The binder covers a mixed surface on lipoate--protein ligase from Acidilobus: an exposed strand bearing hydrophobic side chains, positively charged loop residues nearby, and part of a helix. All structures and binding effects described here are computational predictions, not measurements.

Target sequence: MGTCEVKARKGLIRVSSEVVGGVIARVSITGDFMVIPEDKVFELEESLVNTRFDRGEVSGVVRRVLQGSSLVGCSEEDFVDAIMCSGEGDAA

Starting minibinder: SREEMEKLHRVMVAVARELEREGFITGDYRITVEEEDGVVIAHIYLHAARELSEDEYEEILDRFLRAGREVMPEEGFIMHFRLKEPENN

Each design modifies the running best, initially this minibinder. Substitutions always refer to binder residues.

## Design 1

Loop residue E74 forms a salt bridge with target K7, and E85 rests against target I36. If built, would the E74T, E85L variant beat the running best?

Result: Probably not; they are predicted to be even, so the starting design stays. L85 still meets I36, while T74 loses the salt bridge, which appears dispensable.

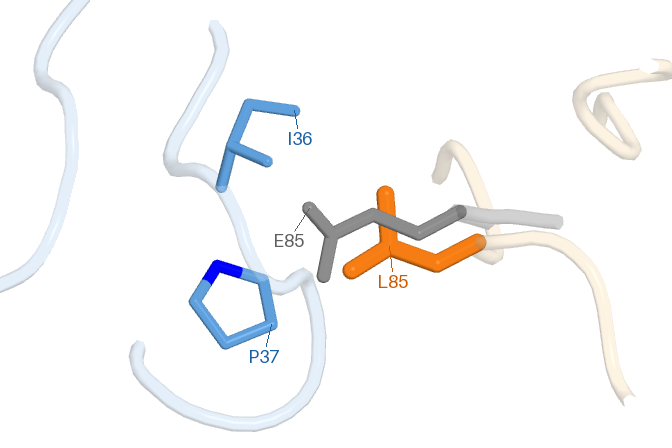
E85L near target I36 and P37, with the old side chain gray, the new one orange and target residues blue. Only one of the repeated predictions is pictured each time, with dashes for its possible hydrogen bonds; the description keeps to bonds found in a majority of the models.

## Design 2

L61, in helix 2, nestles among target K10, D32, F33 and V72, while E74 pairs with target K7. Do L61W and E74W improve recognition?

Result: No, predicted recognition worsens greatly, and no reliable binding arrangement emerges. Tryptophan may be too bulky for the space around L61, though its effect is not isolated.

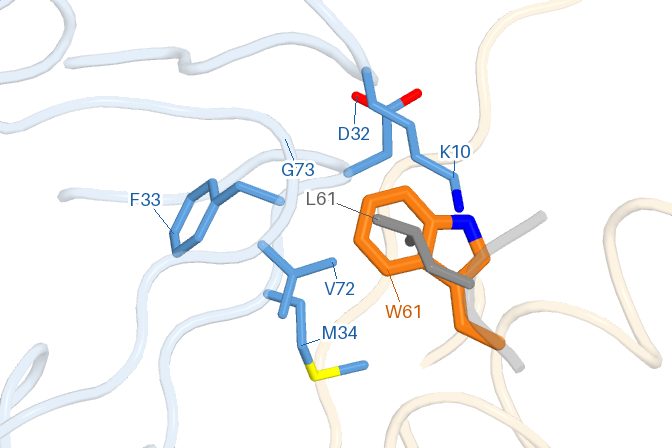
L61W among target K10, D32, F33 and V72.

## Design 3

Y57 in helix 2 and E85 both touch target I36; L65 lies against target K10 and D32. How do Y57L, L65E and E85F affect recognition?

Result: Predicted recognition suffers badly, and the binder's placement becomes uncertain. One possible cause is repulsion between the new glutamate and target D32.

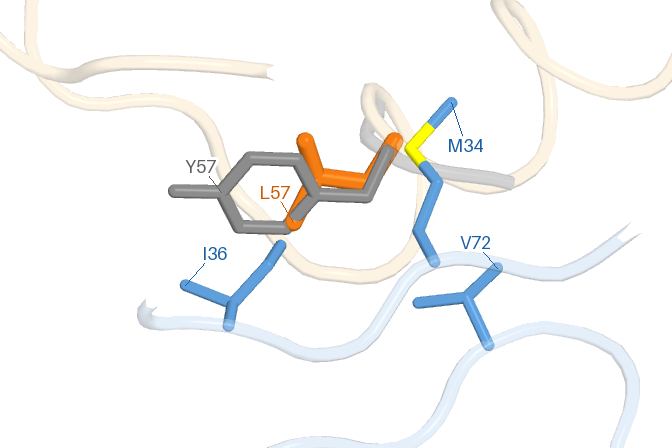
Y57L near target M34, I36 and V72.

## Design 4

In helix 2, E56 has no stable target contact, while Y57 touches target I36. Would a variant with E56D and Y57R bind better?

Result: Probably not; it is expected to fall short. R57 reaches target M34, I36 and V72 and hydrogen-bonds to target S70. Placing a charge on this hydrophobic patch may cost more than the added contacts repay.

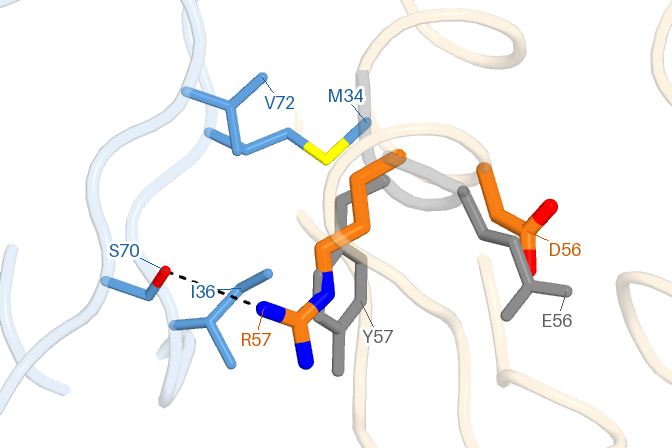
Y57R and E56D with target M34, I36, S70 and V72.

## Design 5

Y57 and I60, a helical turn apart, cover target I36 and M34 respectively. Do Y57W and I60Y confer improved recognition?

Result: No, modelled recognition drops sharply, leaving no dependable pose. Two enlarged side chains may hold the helix away from the target strand.

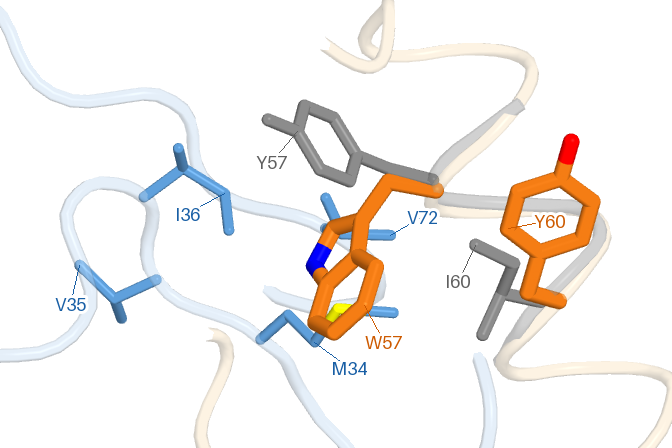
Y57W and I60Y laid onto the earlier pose, near target M34, I36 and V72.

## Design 6

In strand 3, F77 makes no lasting target contact and H80 leans on target T30. What do F77H and H80N do to recognition?

Result: Predicted recognition improves greatly, and this becomes the running best. N80 still touches T30, and H77 has no steady partner. Elsewhere, binder R69 gains a salt bridge to target D32, though binder E74 also nears that like charge. The contacts do not clearly explain so large a gain.

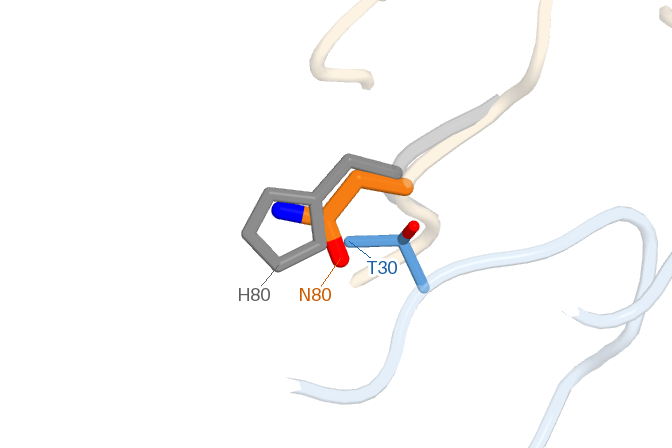
H80N beside target T30.

## Design 7

L65 and R69 in helix 2 both engage target K10 and D32; E74 pairs with target K7 and lies near D32. Would a variant with L65K, R69Y and E74T beat the running best?

Result: Probably not; it is predicted to fall far short and cannot be placed reliably. E74T is tolerated in design 1, so suspicion falls on the helix substitutions, including a lysine that may repel target K10.

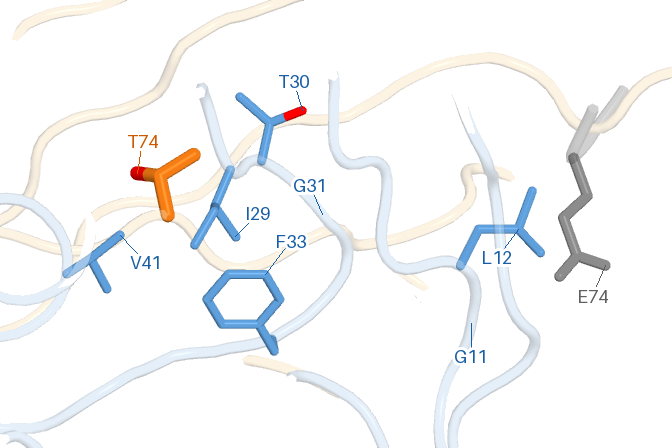
E74T laid onto the earlier pose, with target G11, L12, T30 and G31.

## Design 8

R69 hydrogen-bonds to the backbone of target K10 and pairs with target D32, while E85 touches target I36. Do R69Y and E85V improve recognition?

Result: No, computed recognition is much worse. Y69 has no stable contact, and V85 only grazes I36. Tyrosine lacks arginine's charge and valine has little reach, so either could contribute.

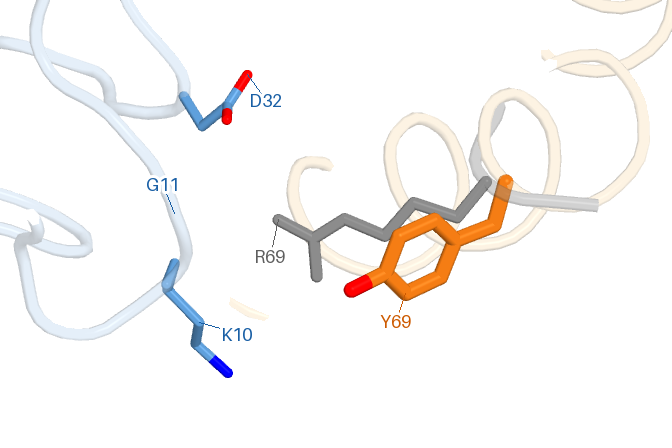
R69Y near target K10, G11 and D32.

## Design 9

Along strand 3, F81 touches target M34, R82 touches target E38, and L83 spans target M34 and I36. How does recognition respond to F81L, R82E and L83F?

Result: It suffers greatly in the prediction. L81 and F83 both meet M34, but F83 misses I36. E82 touches target F42 and sits near the negative E38, making repulsion a plausible contributor.

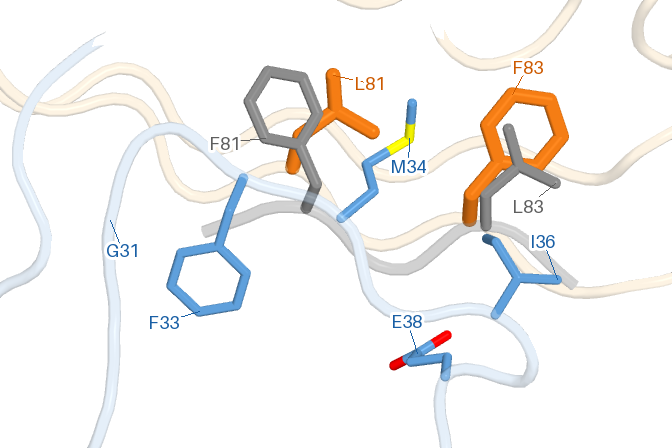
L83F and F81L near target M34, I36 and E38.

## Design 10

In helix 2, E54 brushes target S70 and I60 covers target M34. In strand 3, the M79 backbone hydrogen-bonds to target G31 and D32. Would E54L, I60M and M79L make a stronger binder?

Result: Probably not; predicted binding is far weaker. L54 and M60 make only glancing contacts, and L79 loses the G31 bond. Since leucine has the same backbone groups as methionine, the strand may have shifted.

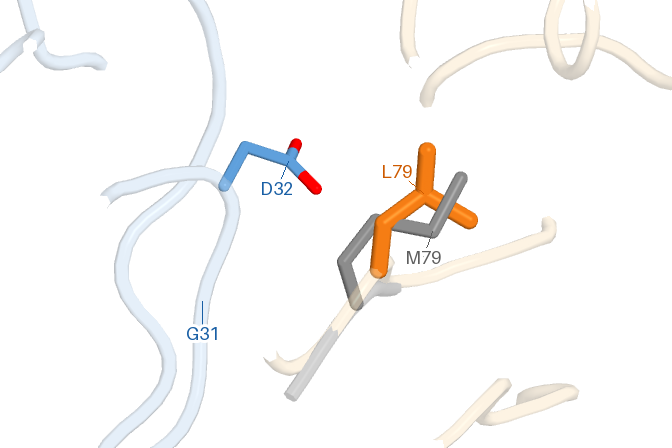
M79L beside target G31 and D32.

## Design 11

E58 in helix 2 forms salt bridges with target R9 and K10. In strand 3, I78 touches target L12, R14 and G31, and F81 touches target M34. Do E58V, I78Y and F81Y improve recognition?

Result: No, predicted recognition falls steeply. Y78 gains a hydrogen bond to target E5 and Y81 keeps M34, but V58 loses both salt bridges, which may outweigh that gain.

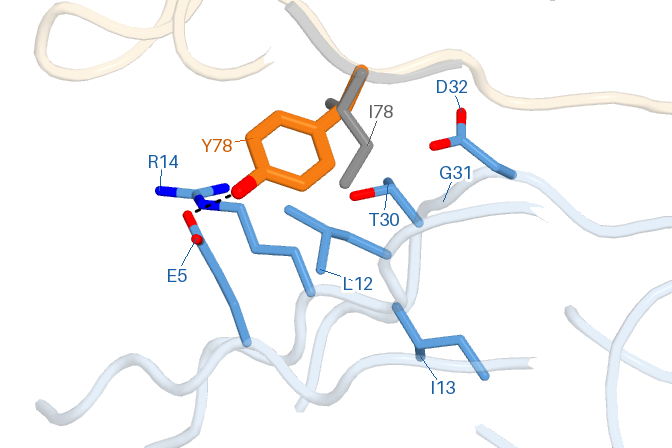
I78Y near target E5, L12 and R14.

## Design 12

D62 in helix 2 pairs with target K10, and I78 sits against target L12, R14 and G31. What is the effect of D62Q and I78M?

Result: Modelled recognition suffers severely. Q62 touches K10 without a salt bridge, and M78 loses G31. Both the missing charge and the more flexible side chain could loosen the fit.

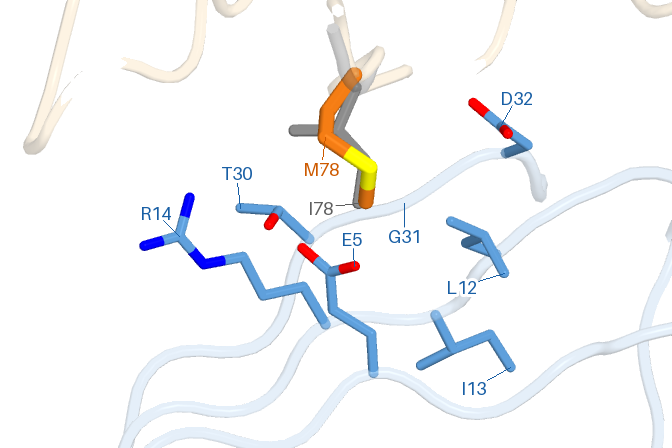
I78M near target L12, R14 and G31.

## Design 13

L61 contacts target K10, F33 and V72, while loop residue E75 skims target L12. If built, would the L61N, E75V variant beat the running best?

Result: Probably not; it is expected to fall far short, with no trustworthy pose. Polar asparagine likely suits the hydrophobic surroundings of position 61 poorly.

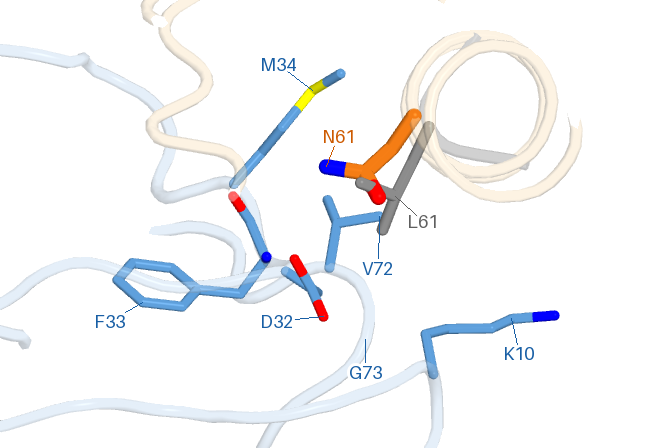
L61N laid onto the earlier pose, among target K10, F33 and V72.

## Design 14

The M79 backbone bonds to target G31 and D32, and F81 rests on target M34. Do M79T and F81L confer better recognition?

Result: No, predicted recognition worsens. L81 keeps M34, but binder I60 loses it, and T79 loses the G31 bond. That bond also disappears in design 10, suggesting that methionine helps seat the strand.

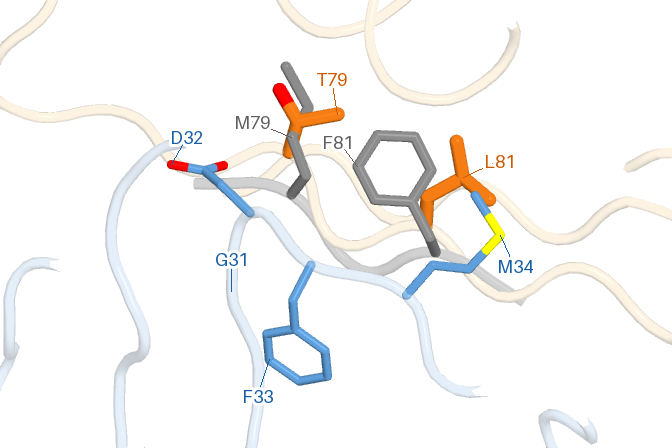
M79T and F81L beside target G31, D32 and M34.

## Design 15

L61 touches target K10, F33 and V72; L65 touches target K10 and D32; N80 meets target T30. How do L61I, L65F and N80Y affect recognition?

Result: Computed recognition suffers greatly, and the binder has no convincing placement. Altered branching and two added rings may disrupt a close fit, but their effects cannot be separated.

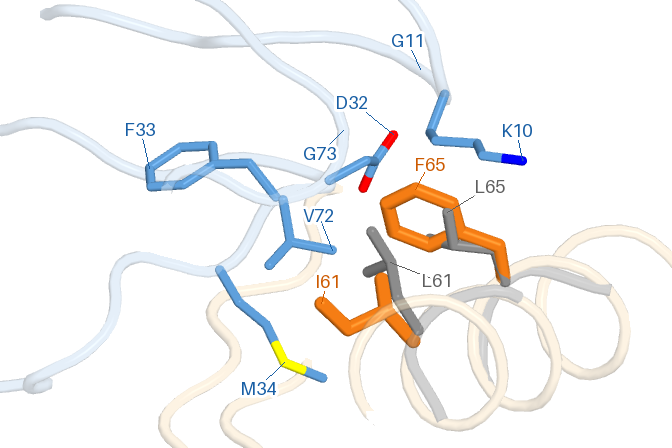
L61I and L65F laid onto the earlier pose, near target K10, D32, F33 and V72.

## Design 16

E54 grazes target S70, F81 covers target M34, and R82 lies against target E38. Would a variant with E54M, F81I and R82L beat the running best?

Result: Most likely, yes; predicted binding is far better, and it becomes the running best. M54 brushes target S70, L71 and V72, I81 keeps M34, and L82 reaches target E38 and F42. Added hydrophobic contact may help, as may new bonds from binder E36 and D37 to target R14 and from binder N80 to target G31. Binder R69 loses its bonds, so they appear inessential.

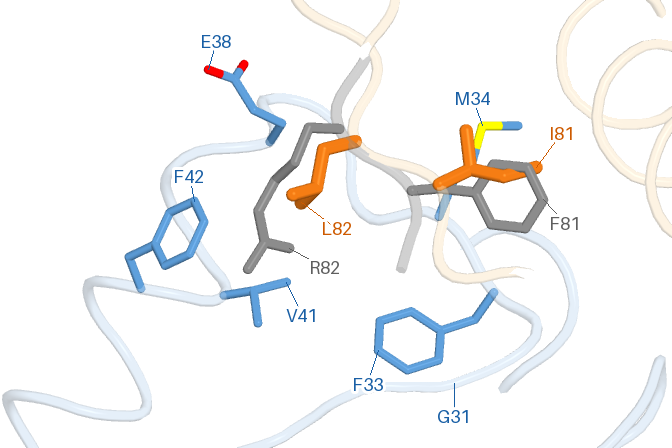
F81I and R82L near target M34, E38 and F42.

## Design 17

E36 in strand 1 bonds to target R14 through both backbone and charge. I60 covers target M34, and L61 contacts target K10, F33 and V72. Do E36R, I60R and L61M improve recognition?

Result: No, predicted recognition is far worse, with no reliable pose. R36 may repel R14, and R60 would put a charge against hydrophobic M34.

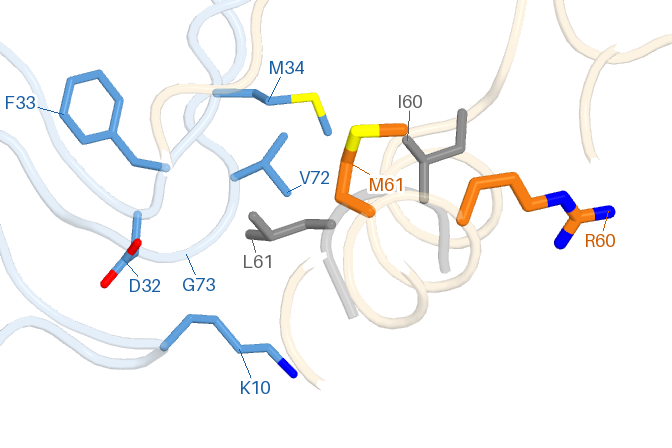
L61M and I60R laid onto the earlier pose, near target K10, F33, M34 and V72.

## What the predictions favor

The overall best is design 16, predicted to bind far better than the start. It carries E54M, F77H, H80N, F81I and R82L.

Final sequence: SREEMEKLHRVMVAVARELEREGFITGDYRITVEEEDGVVIAHIYLHAARELSMDEYEEILDRFLRAGREVMPEEGHIMNILLKEPENN

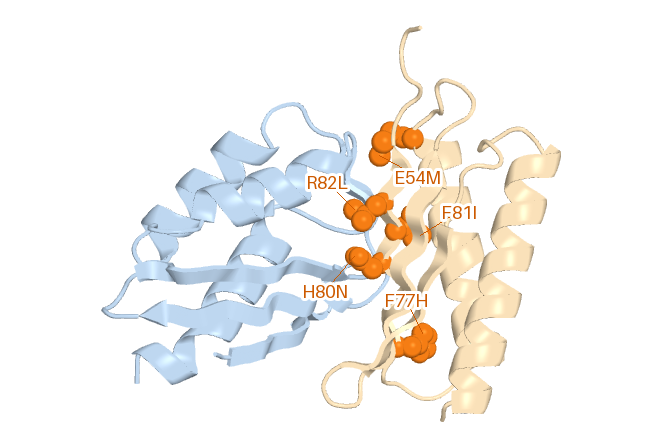
The final complex, with the target pale blue, the binder pale orange and side chains that differ from the start as orange spheres.

Because every design combines substitutions, preferences at single positions are inferences. On binder helix 2, the predictions favor keeping Y57, I60 and L61 over target F33, M34, I36 and V72, with L65 alongside. They also favor acidic partners for the target's positive charges: binder E58 and D62 at the target's R9 and K10 loop, and binder E36 and D37 at target R14.

Along binder strand 3, they favor I78 and M79 beside target G31 and D32, a small polar residue at 80 near target T30, and aliphatic side chains at 81 to 83 against target M34, I36 and F42. Binder loop positions 74 and 85 tolerate at least threonine and leucine, respectively.

The predictions disfavor larger rings on the helix's contact face, charged or small polar residues over the hydrophobic patch, removal of the acids facing target K10, and like charges opposite target R14, D32 or E38.